Substitutions in a nanobody designed against a fungal RRM protein

The target, an RRM domain-containing protein from Agaricomycotina (possibly a single domain of it), has the sequence: MSFTQPNATLYVHNLNDKVKKEELRTQLYALFTTYGRVVDIVAMKGPRMRGQAFLVFADLAGATAALRACEGIVFYDKPMVRRRLMEFR

The starting binder, a nanobody, has the sequence: QVQLQESGGGLVQAGGSLRLSCAASGNIDSIYAMGWYRQAPGKEREFVAGIFFKYTSYADSVKGRFTISRDNAKNTVYLQMNSLKPEDTAVYYCAAADVLRNLNYWGQGTQVTVSS

Predicted structure:
């Protein structure tokens, strides 16, 4: 199985930033683990990175399934926007 | 925007070592990954190594010989290149990926030449 970062990672944004980070992490894990093995959920610091997270999957298949399955899902009253990260080309 | 400055290239004999540096400056708060690519004359640019949060990734051709690392205080990424081979001869480019702008930045490149 390939650890192909970042293409096995989903970037999600438009998350409700009034939800505590620990709760957000727990609920994101619960949602996305149904599509594949979630290795990590990370976020960047800084004011422009609020409401955003990176979902690191163990493999591309899980990330791809999650990308397709979660289109337009409402999460804590906000429609979640997500995409797979670009590879370095 | 974002500026990437490579350094550390040069001429080295096979079996030798070099350490490349890439200093990032500007609006770097949304840079989520940095890495190295290389391009030999007449060939396509190829991935060498990357760092993404605490994770690292390497091309098969350099695994075990090259190590990527980061100094967050200096906003600098390093490529330690050991056991260099003539086929490692290339221009090495630093790249950085910006999640908010959904684009990559590139440095000007630094030449690495490995002689027999």
């Amino acid at each position: 199985m390939s650890f192909t970062q970042p293409n096995a990672t989903l970037y999600v944004h438009n998350l409700n930033d009034k939800v505590k980070k620990e709760e957000l992490r727990t609920q994101l894990y619960a949602l996305f683990t149904t599509y594949g093995r979630v290795v990590d959920i990370v976020a960047m610091k800084g004011p422009r990175m609020r409401g955003q997270a990176f979902l690191v999957f163990a493999d591309l298949a899980g990330a791809t399934a999650a990308l397709r399955a979660c289109e337009g899902i409402v999460f804590y009253d906000k429609p979640m926007v997500r995409r797979r990260l670009m590879e370095f080309r | 925007q974002v500026q990437l400055q490579e350094s550390g290239g040069g001429l080295v004999q096979a079996g030798g070592s070099l350490r490349l540096s890439c200093a990032a400056s500007g609006n770097i708060d949304s840079i989520y990954a940095m890495g190295w690519y290389r391009q030999a004359p007449g060939k396509e640019r190829e991935f060498v190594a990357g760092i993404f949060f605490k994770y690292t990734s390497y091309a098969d051709s350099v695994k075990g010989r090259f190590t990527i690392s980061r100094d967050n205080a200096k906003n600098t990424v390093y490529l330690q290149m050991n056991s260099l081979k003539p086929e490692d001869t290339a221009v090495y480019y630093c790249a950085a990926a910006d999640v908010l702008r959904n684009l990559n930045y590139w440095g000007q490149g630094t030449q690495v030449t490995v002689s027999s």

The site spans a β-sheet face of the target, including Tyr11, Asp40, Phe54 and Arg83, a loop bearing Met44, Arg48 and Met49, and the tail from Leu85 to Arg89. Residues are numbered sequentially along each chain, not by an antibody scheme. All structures and effects on binding described here come from computation, not experiment. The starting design is the first running best.

The first variant combines Gly35Asp in CDR1 with Ala96Phe in CDR3, and is predicted to be strongly affinity-reducing. Both original residues lie at the edge of target Phe88, and the variant cannot be placed reliably on the target. A carboxylate beside an aromatic ring or the added bulk could each be responsible.

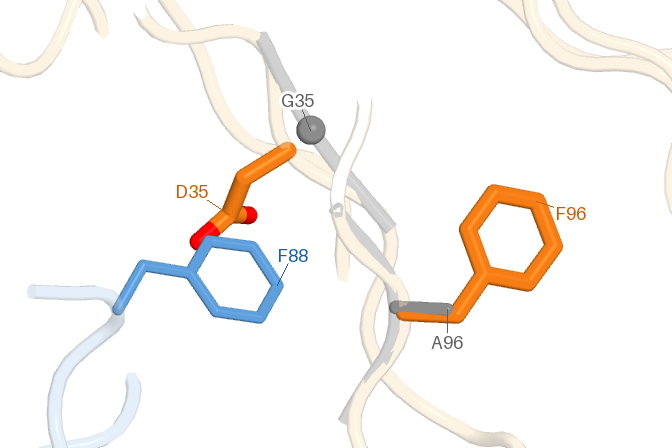
Gly35Asp and Ala96Phe laid onto the earlier pose near target Phe88, with old side chains gray, new ones orange and target residues blue. Each close-up shows one of several predicted models, with close polar atoms joined by dashes; the discussion ignores those that don't recur across predictions.

Tyr32His, in CDR1, is expected to make the binder far inferior to the running best. Tyr32 rests against target Phe54 and Leu85, whereas the histidine variant has no dependable binding geometry. The smaller, more polar ring probably covers this hydrophobic patch poorly.

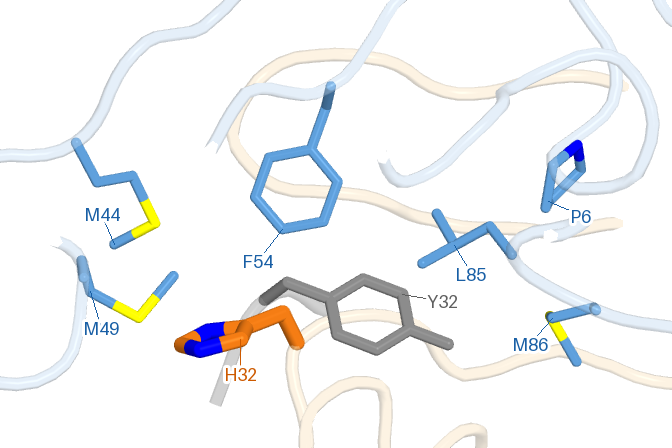
Tyr32His with target Pro6, Met44, Met49, Phe54, Leu85 and Met86.

Ala33Leu, also in CDR1, is a large predicted loss for binding. The alanine methyl meets target Phe88, and with leucine the complex becomes uncertain. Although leucine suits an aromatic neighbor chemically, there may be no room for it here.

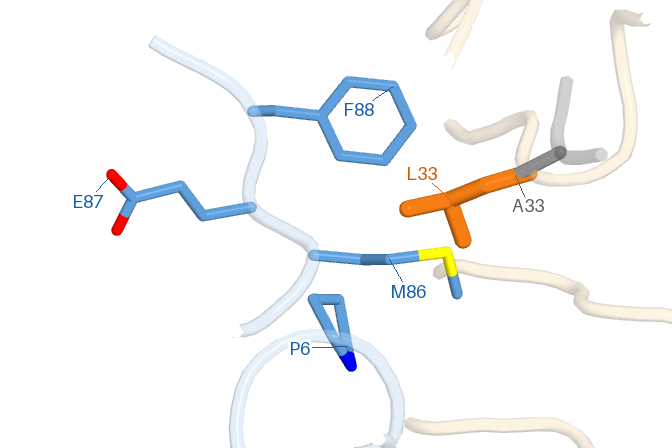
Ala33Leu with target Pro6, Met86, Glu87 and Phe88.

After Asn102Gln in CDR3, computed affinity is about unchanged. Asn102 hydrogen-bonds to target Arg83 and contacts both it and Met86. Glutamine retains only the packing against Arg83, while binder Phe53 gains contact with target Ala43. The hydrogen bond therefore looks dispensable. The substitution is not kept.

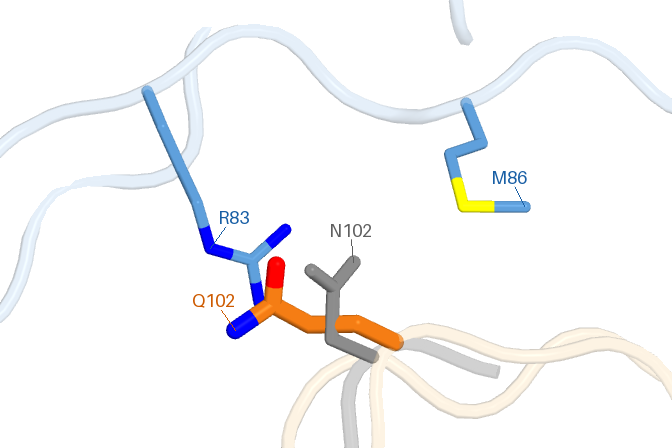
Asn102Gln with target Arg83 and Met86.

The next variant carries Leu100Asn in CDR3, and what follows is a predicted impairment of binding. Leucine lies against target Arg48 and Met49, but asparagine leaves both and only grazes Arg83. Binder Val99 also loses Met49, and binder Asn102 loses its hydrogen bond. Binder Asn104 reaches Phe88 and binder Arg101 no longer sits near the like-charged Arg48, yet neither compensates. Nonpolar contact at position 100 appears to hold CDR3 against the target loop.

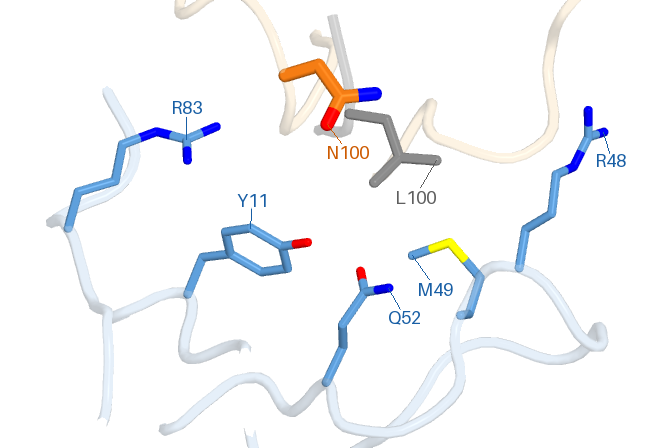
Leu100Asn with target Tyr11, Arg48, Met49, Gln52 and Arg83.

Relative to the running best, Asn102Lys with Asn104Met, both in CDR3, seems to favor complex formation in the model. Asn104 only skims target Met86 and Glu87, whereas methionine lays a flexible nonpolar chain against Phe88. Lys102 stays against target Arg83, but gives up the hydrogen bond and brings like charges together. Elsewhere, binder Phe47 and Ser57 gain target Phe3, binder Tyr55 gains Gln5, and binder Tyr37 loses its hydrogen bond to the Phe88 backbone. The methionine contact is the more plausible benefit, though this variant cannot separate the two substitutions. Both are carried forward in the new running best.

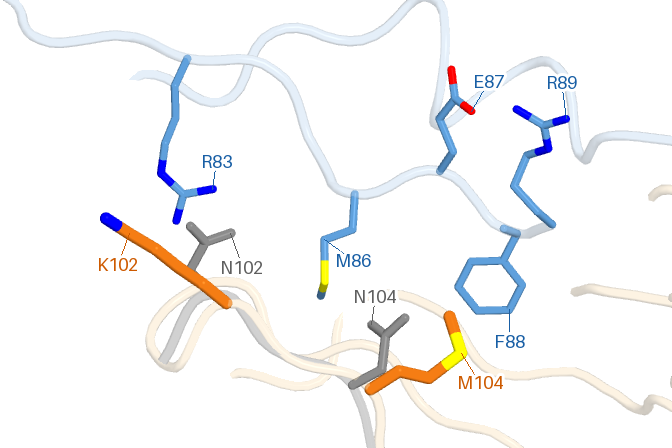
Asn102Lys and Asn104Met with target Arg83, Met86, Glu87, Phe88 and Arg89.

Tyr32Asp together with Met104Asp is predicted to reduce affinity sharply. In the running best, Tyr32 covers target Phe54 and Leu85 and hydrogen-bonds to the Met86 backbone, while Met104 contacts Phe88. With both aspartates, no trustworthy complex emerges. Each puts a charge where a ring or nonpolar chain met hydrophobic surface, so either could be at fault.

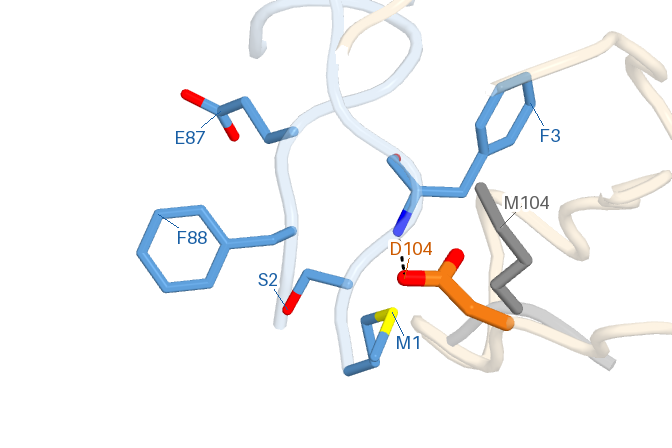
Met104Asp with target Met1, Ser2, Phe3, Glu87 and Phe88.

Asp98Tyr, in CDR3, is expected to leave the binder well below the running best. Aspartate has only marginal contact with target Met86, and tyrosine finds no consistent partner. Binder Tyr55 gains target Val56, but binder Tyr32 loses its hydrogen bond to Met86, Phe52 loses target Phe3, and Val99 loses target Met49. These scattered losses suggest a change in the shape or seating of the loops.

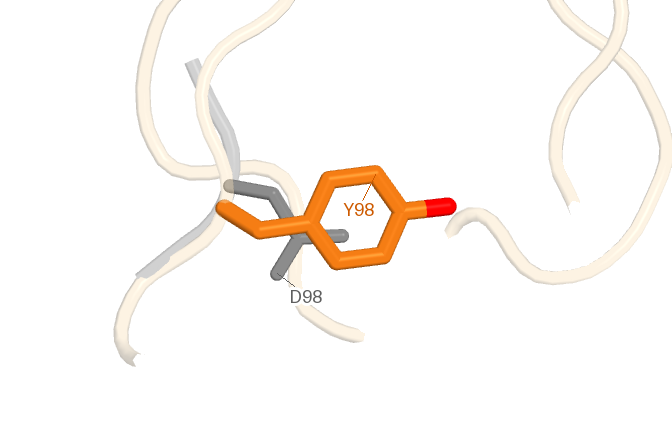
Asp98Tyr, with no target residue close enough to be drawn.

Ile31Lys, in CDR1, is a heavy loss for predicted binding. Isoleucine merely brushes target Met44, yet the lysine variant has no reliable placement. So slight a contact does not explain the result. Isoleucine may support the CDR1 loop, or the new charge may be repelled by nearby target Arg48.

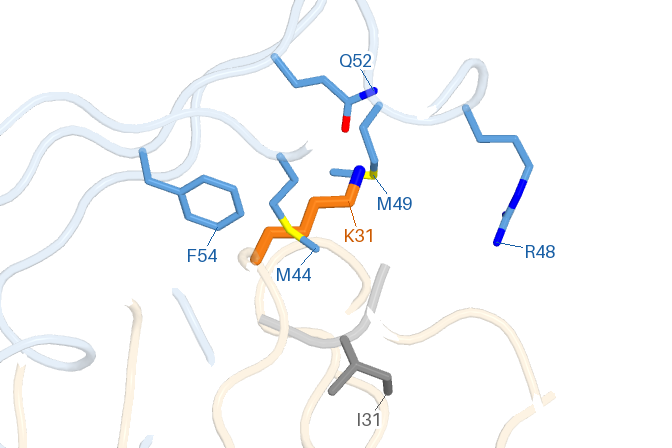
Ile31Lys laid onto the earlier pose, with target Met44, Arg48, Met49, Gln52 and Phe54.

With Gly35Ala, computed affinity for the target improves. Glycine hardly reaches target Phe88, whereas the added methyl sits against it, and binder Tyr37 gives up its own contact with that residue. Alanine probably fills a small gap without bringing charge or much bulk. This variant becomes the running best.

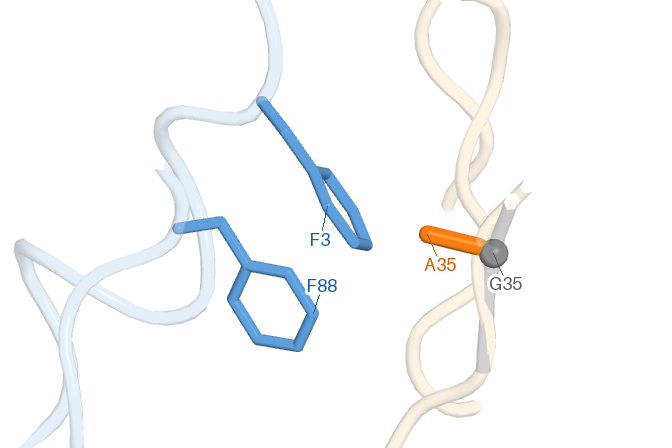
Gly35Ala with target Phe3 and Phe88.

The binder is next changed by Asp29Ser in CDR1 and Leu100Pro in CDR3, and the predicted result is severe impairment. Asp29 forms a salt bridge with target Arg48, and Leu100 contacts Arg48 and Met49. Serine only skims that loop, and proline only grazes Arg83. Binder Val99 loses Met49 as well, although Met104 gains target Met86. Both substitutions remove contacts with the same loop, and their shares of the loss are unknown.

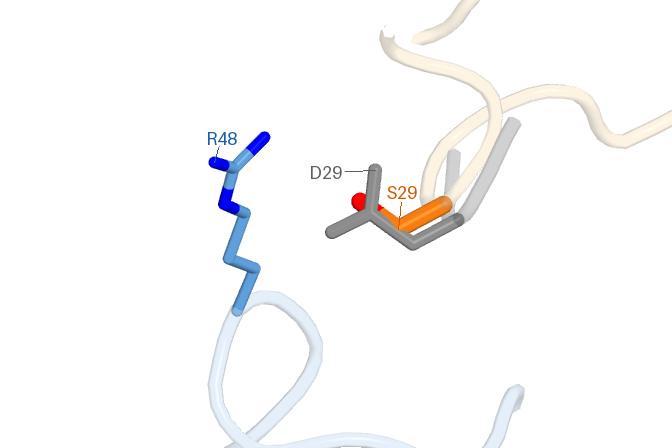
Asp29Ser with target Arg48.

Relative to the running best, Asp29Tyr is predicted to strongly disfavor complex formation. Tyrosine still lies against target Arg48 but cannot form the salt bridge. Binder Lys54 also loses its salt bridge to target Asp40, Phe47 loses target Phe3, and Val99 loses target Met49, while Tyr55 gains target Val56. The large neutral ring may shift the whole binder on the site.

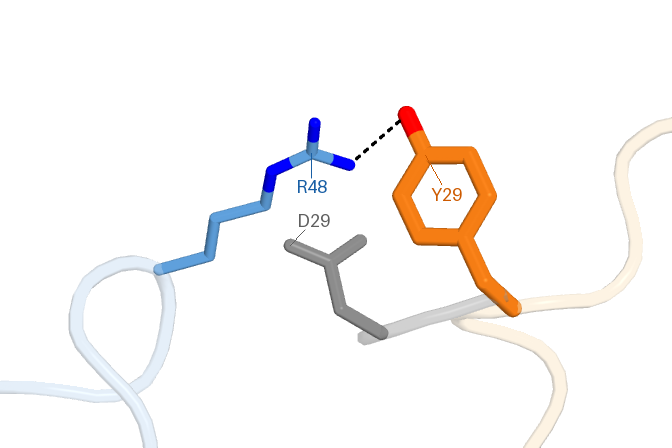
Asp29Tyr with target Arg48.

Tyr32Asn combined with Tyr55Leu in CDR2 is computed to be strongly affinity-reducing. The variant lacks the Tyr32 ring that covers target Phe54 and Leu85. It also lacks Tyr55, which contacts target Gln5 and Asp40 and donates a hydrogen bond to Asp40, as leucine cannot. Its position on the target is uncertain, and neither substitution can be singled out.

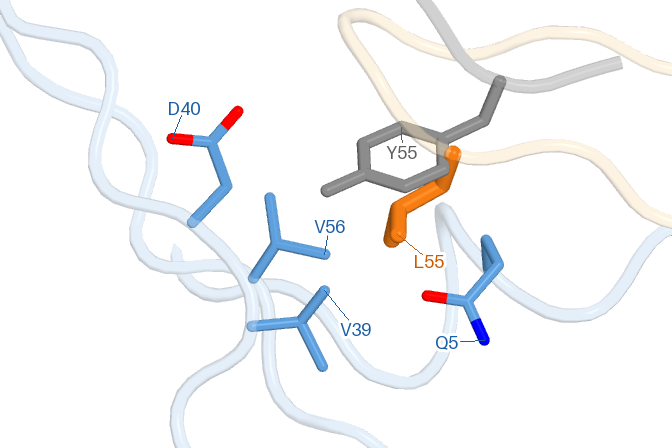
Tyr55Leu with target Gln5, Val39, Asp40 and Val56.

Asp29Glu is expected to leave the binder on par with the running best. The salt bridge to target Arg48 gives way to a hydrogen bond with its backbone, and the longer chain contacts Gly46, Arg48 and Met49. That particular salt bridge thus seems replaceable, at least by an acidic residue that still engages the loop. Asp29 is retained.

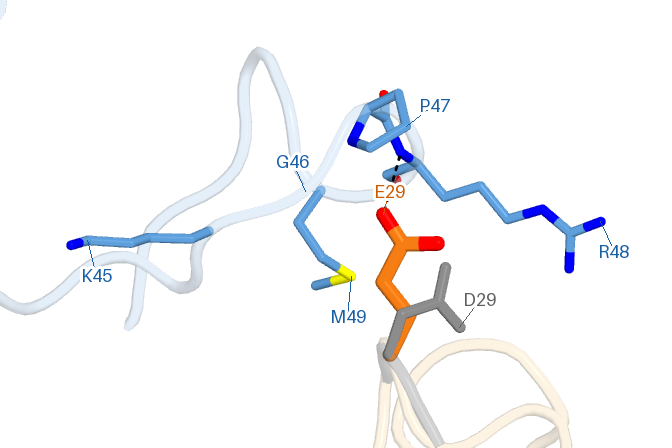
Asp29Glu with target Lys45, Gly46, Pro47, Arg48 and Met49.

Met104Asn, which restores the starting residue, is a predicted loss for binding. Asparagine makes only glancing contact with target Met86, Glu87 and Phe88, and binder Tyr37 regains Phe88 without making up the difference. Because Lys102 stays in place, this variant isolates a contribution from Met104, probably its nonpolar contact with Phe88.

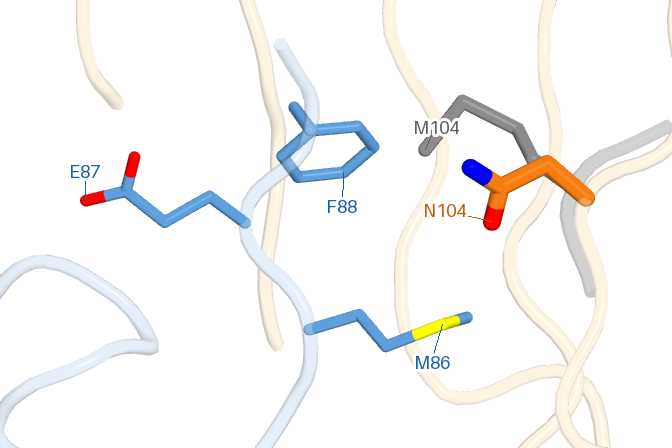
Met104Asn with target Met86, Glu87 and Phe88.

After Tyr55Pro together with Asp98Gly, computed affinity is greatly reduced. Tyr55 engages target Gln5 and Asp40, Asp98 lies at the fringe of Met86, and the variant yields no credible arrangement of the complex. Proline removes the hydrogen bond to Asp40 and constrains the CDR2 backbone, while glycine may loosen CDR3. Either could account for the result.

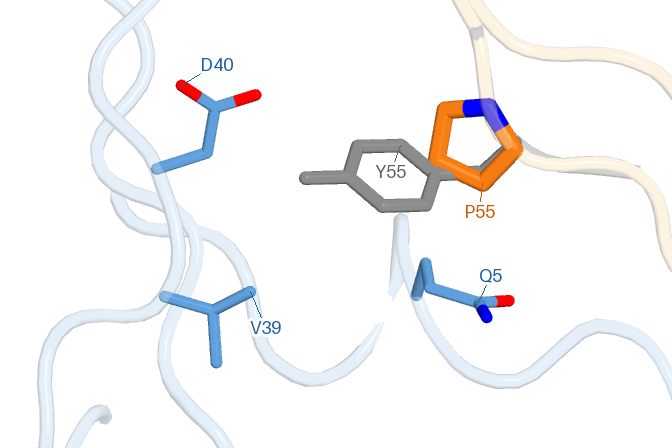
Tyr55Pro laid onto the earlier pose, with target Gln5, Val39 and Asp40.

The best design overall carries Gly35Ala, Asn102Lys and Asn104Met. It is predicted to bind far better than the start, and its interface is modelled with confidence. Its sequence is: QVQLQESGGGLVQAGGSLRLSCAASGNIDSIYAMAWYRQAPGKEREFVAGIFFKYTSYADSVKGRFTISRDNAKNTVYLQMNSLKPEDTAVYYCAAADVLRKLMYWGQGTQVTVSS

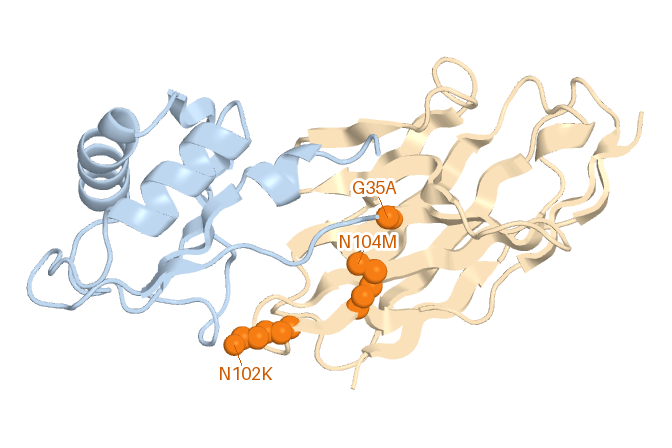
The final complex, with the target pale blue, the binder pale orange and the side chains that differ from the start as orange spheres.

The predictions favor a close, nonpolar enclosure of target Phe88, formed by alanines at binder positions 33, 35 and 97 and methionine at 104. On the sheet, they favor tyrosine at binder position 32 against target Phe54 and Leu85. Binder Phe52, Phe53 and Val99 supply further hydrophobic contact, and binder Lys54 and Tyr55 pair with target Asp40, though none of these was varied alone. The target loop bearing Arg48 and Met49 is best met by an acidic residue at binder position 29 and leucine at 100. Position 102 appears tolerant, and its lysine has no demonstrated benefit of its own.

The predictions argue against added bulk at binder position 33, histidine at 32, tyrosine at 29, and asparagine in place of the nonpolar chains at 100 and 104. They also favor keeping binder Ile31 and Asp98, which have little contact with the target but whose tested replacements bring large computed losses.